An arginine on a helix, flanked by leucines and a short strand, is the most distinctive residue of this site on a bacterial DUF4160 domain-containing protein. The binder is an antibody Fv, reviewed here as a ranked series of mutants. Nothing is measured in a lab: every structure and every effect is a computed prediction.

Target: MTTKERFRDKYRLELRERDHGPAHVHLVGGEIDVIIYLDSLLSEGTWPKGLRQEVLNWIEQHRTQLMEDWKQWHP

Starting design: VH: QVQLVQSGAEVKKPGASVKVSCKASGYTLLFSFIEWVRQAPRQGLEWMGEILLVLGSARLNQKFKDRVTMTRDTSTSTVYMELSSLRSEDTAVYYCARFEDNEQLEYWGQGTLVTVSS VL: DIVMTQTPLSLSVTPGQPASISCRSSQSLRVSPDDQVLYWYLHKPGQPPQLLIYEASNRASGVPDRFSGSGSGTDFTLKISRVEAEDVGVYYCMQGYQPLITFGGGTKVEIK

Binder residues carry the label VH or VL and are numbered sequentially along each chain, not by an antibody scheme. Residues with neither label belong to the target.

In the starting design, that arginine, R52, forms salt bridges with VH E35 and VH E50, while VH F33 lies against L42, R52 and L56. VH L29 and VH F31 meet the helix further along, at Q53, N57 and E60. CDR-H2 covers S40 to S43, CDR-H3 reaches G50, and the VL loops gather around T46.

The VL V31T mutant is judged inconsequential for predicted binding. In CDR-L1, threonine rests against I32 and T46 just as valine does. The two have nearly the same branched shape, and the hydroxyl appears to add nothing. Valine stays.

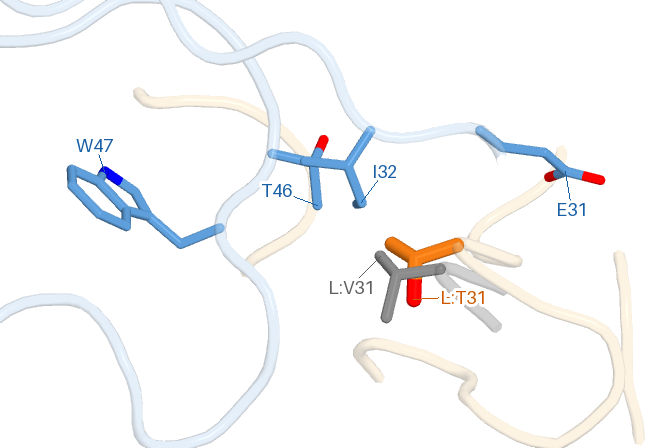
VL V31T beside E31, I32, T46 and W47, with the old side chain in gray, the new one in orange and target residues in blue. The close-ups each come from a single predicted structure, whose polar contacts are dashed; a bond that most other predictions lack is treated as absent in the text.

In silico, VH F99E should raise affinity greatly. The CDR-H3 phenylalanine has no stable contact with the target, whereas glutamate forms a salt bridge with R52. The pose also shifts: VH D101 gains a hydrogen bond to the G50 backbone, and VH N102 settles against T46 and bonds to the W47 backbone. The bridge from VH E50 to R52 is lost, as are the contacts of VL V31 with I32 and VL Y97 with T46. A better-placed partner for the arginine and a closer-fitting CDR-H3 probably outweigh those losses. This mutant becomes the best design so far.

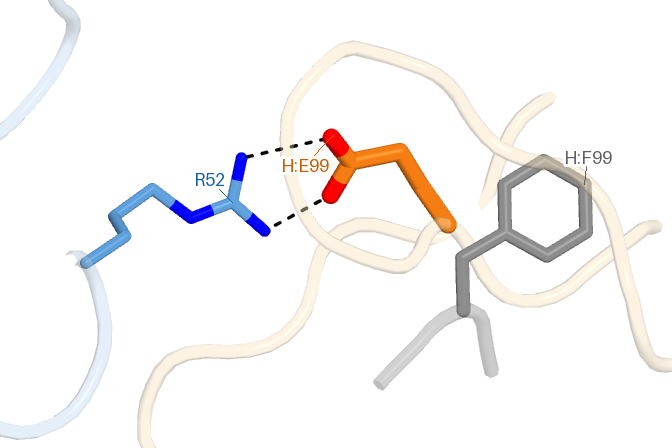
VH F99E shown with target R52.

What VH S57D produces is much weaker predicted binding. The CDR-H2 serine lies against S40 and L42 and hydrogen-bonds to the S40 backbone. Aspartate keeps the packing but loses the bond, plausibly because a carboxylate cannot donate a hydrogen as a hydroxyl can. Serine is retained.

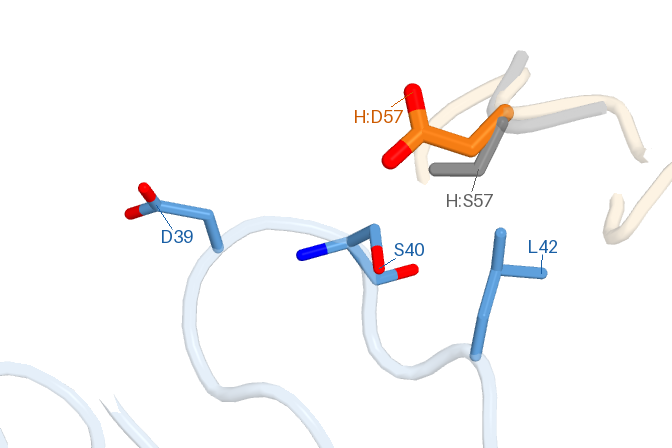
VH S57D shown with target D39, S40 and L42.

For VL Q98H, the computed verdict is neutral. The CDR-L3 glutamine hydrogen-bonds to S43, and histidine makes no lasting contact, so that bond seems to be worth little. The mutation is not carried forward.

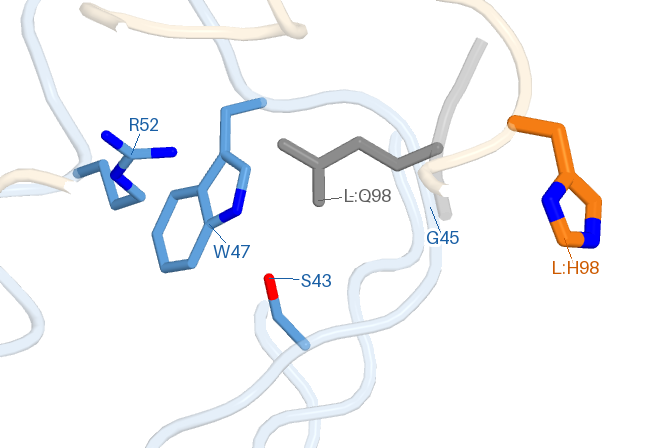
VL Q98H near target S43, G45, W47 and R52.

In the model, VH S57L should lower affinity sharply. Leucine is bulkier than serine and lacks the hydroxyl that bonds to the S40 backbone. Either difference could matter, but the mutant cannot be placed reliably on the target, so its contacts are unknown. Serine stays.

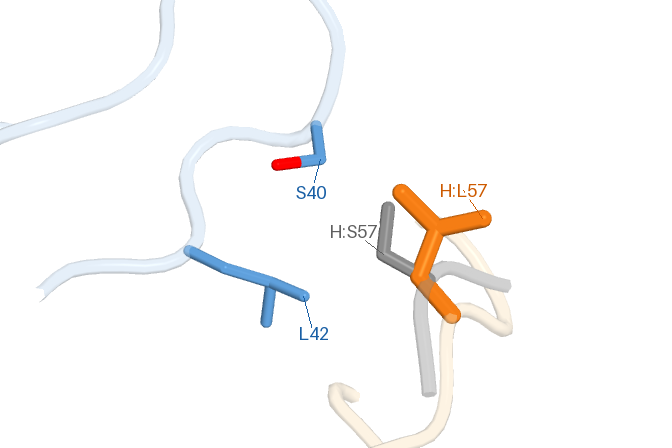
VH S57L beside target S40 and L42.

Together, VH F31H and VH R59K produce far weaker predicted binding. In the best design so far, VH F31 of CDR-H1 spreads across L41, Q53, L56, N57 and E60. Histidine keeps a backbone hydrogen bond to Q53 and adds a bond to E60, but its packing shrinks to N57 and E60. In CDR-H2, lysine preserves the arginine's bond to the S43 backbone, while VL Q98 loses its bond to S43. Lost contact with the two leucines is a likely cause, though neither mutation is tested alone. Both are dropped.

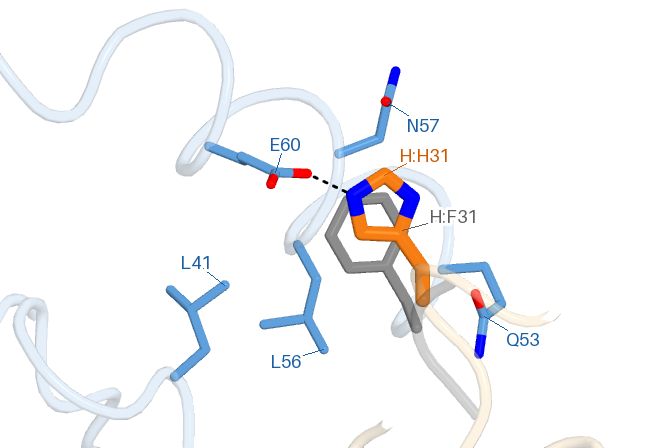
VH F31H among target L41, Q53, L56, N57 and E60.

The predicted effect of VL P99L is negligible. This CDR-L3 proline only grazes S43, and leucine finds no regular partner. The bond from VL Q98 to S43 disappears, again at no evident cost. Proline remains.

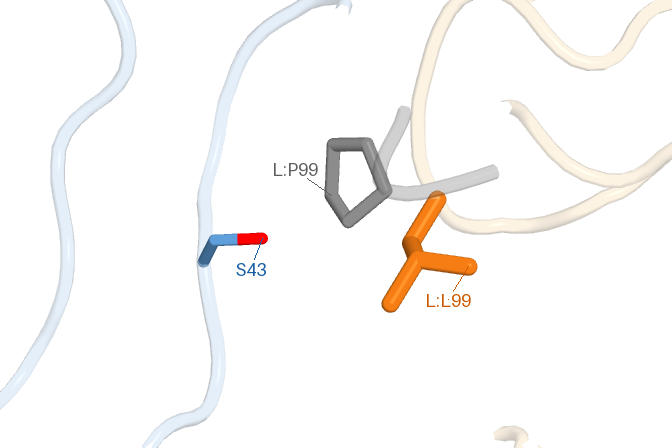
VL P99L shown with target S43.

By computation, VH S32R with VH N102S should lower affinity. In CDR-H1, arginine trades the serine's hydrogen bond to Q53 for packing and brings a positive charge close to R52. In CDR-H3, the shorter serine gives up the asparagine's contacts with T46 and W47, including the backbone bond. VL Q98 picks up a contact with E44. Charge repulsion, the lost loop contacts or both could explain the decline, and the pair is set aside.

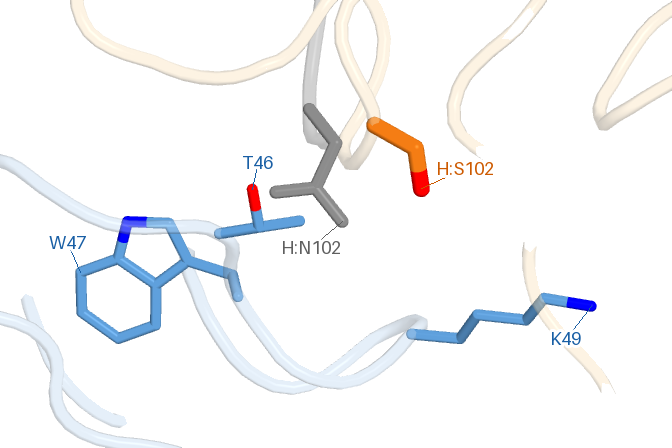
VH N102S near target T46, W47 and K49.

What VH A58T yields is essentially unaltered predicted binding. Alanine and threonine alike only brush L42 from CDR-H2, so the interface hardly changes. The best design so far keeps alanine.

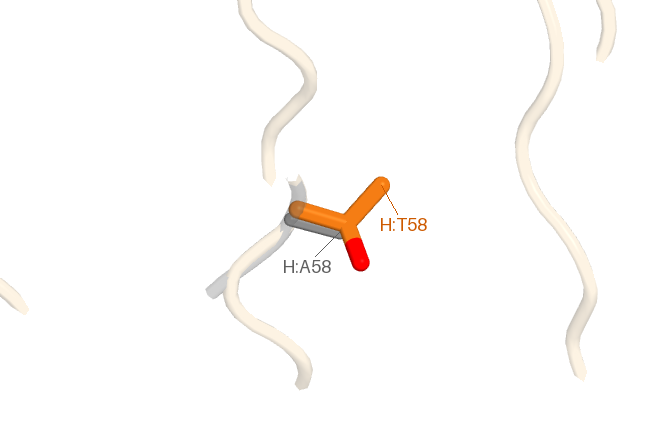
VH A58T, with no target residue near enough to be drawn.

The computed verdict on VH F31R is strongly detrimental. Arginine keeps the backbone bond to Q53, lies along Q53 and L56, and forms a salt bridge with E60, while VH L29 gains a contact with Q53. However, the ring's packing against L41, N57 and E60 is gone. A salt bridge apparently cannot replace that broad aromatic cover, and phenylalanine stays.

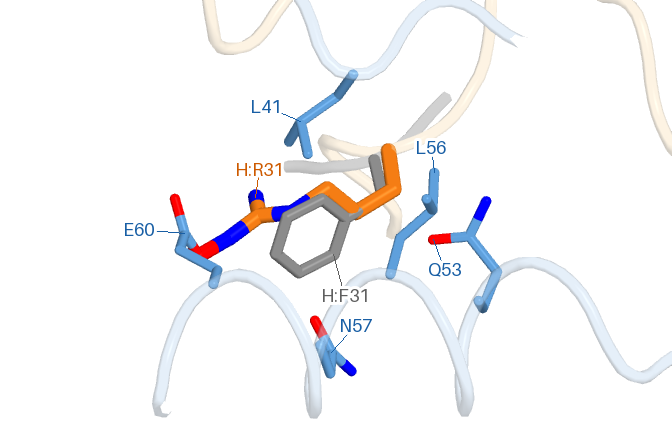
VH F31R among target L41, Q53, L56, N57 and E60.

In silico, VH L30K should raise affinity. The CDR-H1 leucine has no consistent contact, but lysine makes a salt bridge with E60, a hydrogen bond to N57 and a backbone hydrogen bond to Q53. VH L29 also comes against Q53, and VL Q98 lets go of S43. The likely advantage is that a positive charge reaches E60 while VH F31 remains in place. This mutant is now the best design so far.

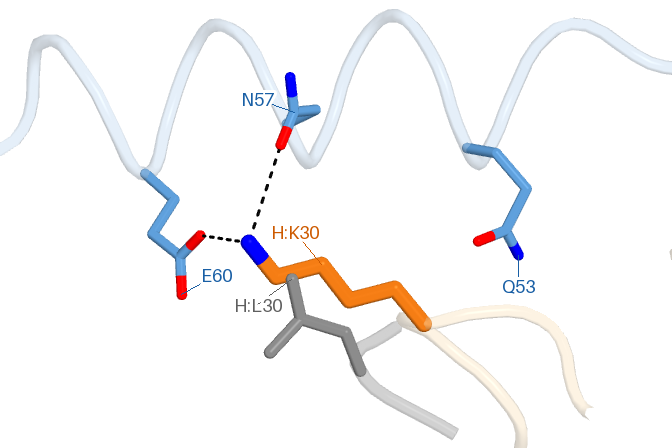
VH L30K beside target Q53, N57 and E60.

What VH F31E produces in the model is much weaker binding. Glutamate still touches Q53, L56 and N57, but it loses L41 and the backbone bonds to R52 and Q53, and it puts a negative charge near E60. Next door, VH K30 loses its hydrogen bonds to Q53 and N57. Removal of the ring, compounded by repulsion, probably unsettles this stretch of the loop. Phenylalanine is retained.

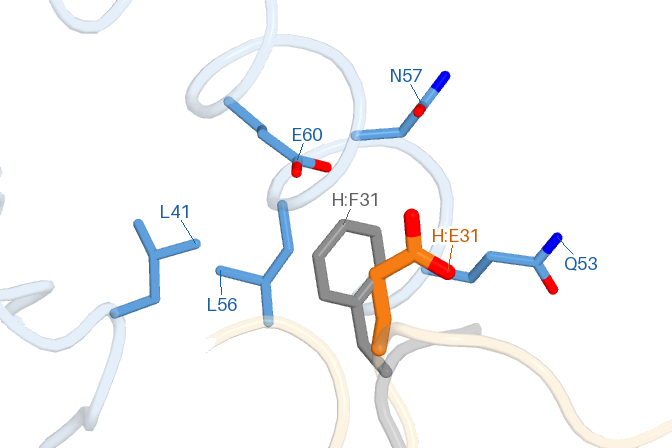
VH F31E among target L41, Q53, L56, N57 and E60.

Assessed again, now alongside VH K30, VH A58T is predicted to be inconsequential. Either side chain makes only glancing contact with L42, and the best design so far is unchanged.

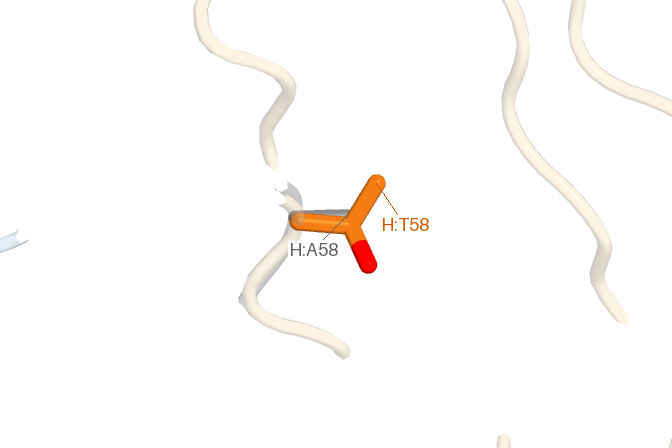
VH A58T, with no target residue within drawing distance.

By computation, VH S32Q with VH A58T should raise affinity. Neither serine nor glutamine at VH position 32 holds a target contact in this background, and VH T58 still only skims L42, so the contacts do not explain the gain. Because VH A58T alone is neutral in the same design, the glutamine appears to be needed, either by itself or with the threonine. Both mutations join the best design so far.

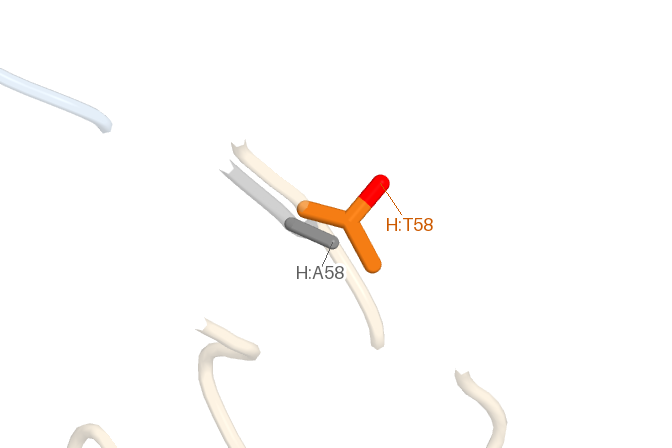
The VH A58T mutation of this pair, with no target residue close enough to show.

Repeated in this background, VH S57D gives far weaker predicted binding. Aspartate again sits against S40 and L42 without the bond to the S40 backbone. VL Q98 regains its bond to S43, which evidently does not compensate. Serine stays.

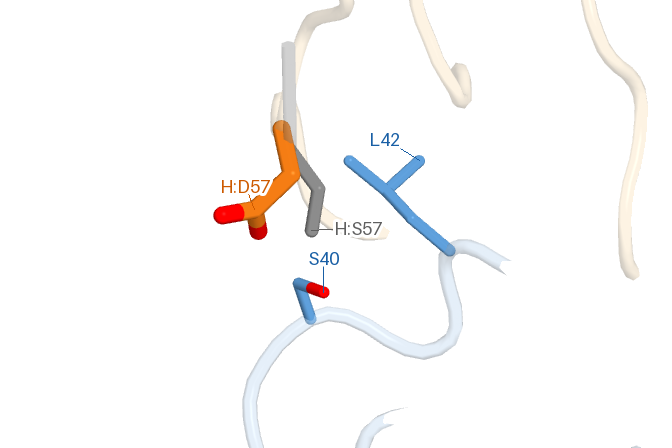
VH S57D beside target S40 and L42.

For VL P33H with VL P99T, the modelled verdict is little change. Histidine in CDR-L1 just reaches E31, where proline has no persistent contact, and threonine in CDR-L3 grazes E44 as well as S43. Such marginal contacts seem too light to matter, and neither mutation is kept.

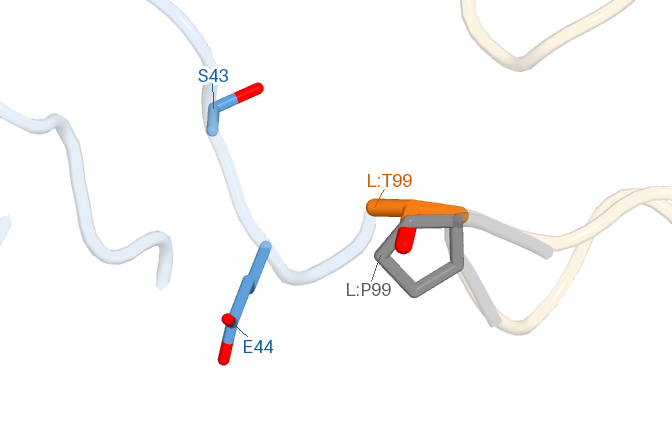
VL P99T near target S43 and E44.

What VH F31L and VH S57R produce together is much weaker expected binding. The pair removes both the ring that covers the helix and the hydroxyl that bonds to S40. No trustworthy pose emerges, so there are no new contacts to read, and the loss cannot be divided between the two. Both are discarded.

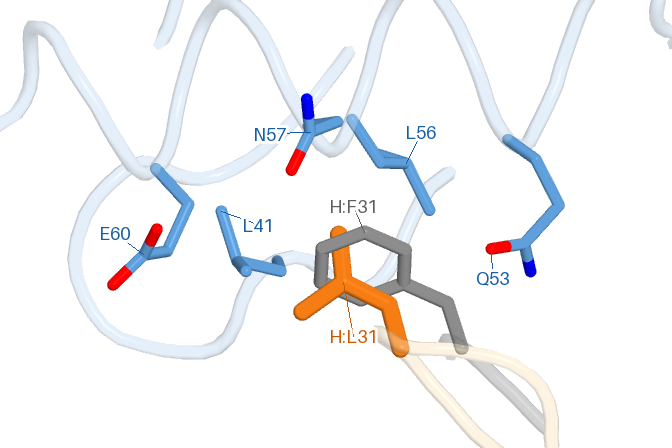
VH F31L among target L41, Q53, L56, N57 and E60.

The best design overall carries VH L30K, VH S32Q, VH A58T and VH F99E, with VL unchanged. It ranks far above the start in predicted binding, and its interface is modelled with confidence.

Final design: VH: QVQLVQSGAEVKKPGASVKVSCKASGYTLKFQFIEWVRQAPRQGLEWMGEILLVLGSTRLNQKFKDRVTMTRDTSTSTVYMELSSLRSEDTAVYYCAREEDNEQLEYWGQGTLVTVSS VL: DIVMTQTPLSLSVTPGQPASISCRSSQSLRVSPDDQVLYWYLHKPGQPPQLLIYEASNRASGVPDRFSGSGSGTDFTLKISRVEAEDVGVYYCMQGYQPLITFGGGTKVEIK

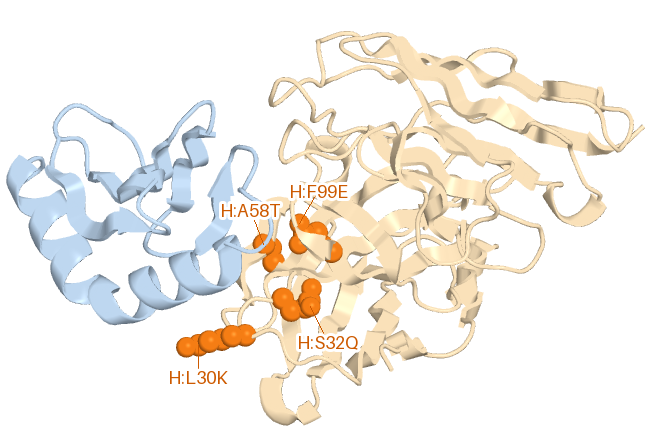
The whole final complex, with the target in pale blue, the binder in pale orange and side chains that differ from the start as orange spheres.

Against this target, the predictions favor an acidic side chain at VH position 99 to meet R52. In the final design, VH D101 also bridges to that arginine and VH F33 lies against it. Further along the helix, they favor phenylalanine at VH position 31 to cover L41, L56 and their neighbors, with lysine at VH position 30 to reach N57 and E60. At VH position 57, they favor a small serine that can bond to the S40 backbone. VH Q32 with VH T58 is also preferred, for reasons that remain unclear.

VH R59 and VH N102 supply further backbone bonds, to S43 and W47, although neither is tested alone. VL R30 and VL E55 form untested salt bridges with E31 and K49, while the mutations tried at VL positions 31, 33, 98 and 99 make little predicted difference.

The predictions argue against trading the VH F31 ring for a charged side chain, even one that pairs with E60, and against an acidic or bulky replacement for VH S57. More tentatively, because the two mutations come together, they disfavor an arginine near R52 at VH position 32 and a shorter side chain at VH position 102.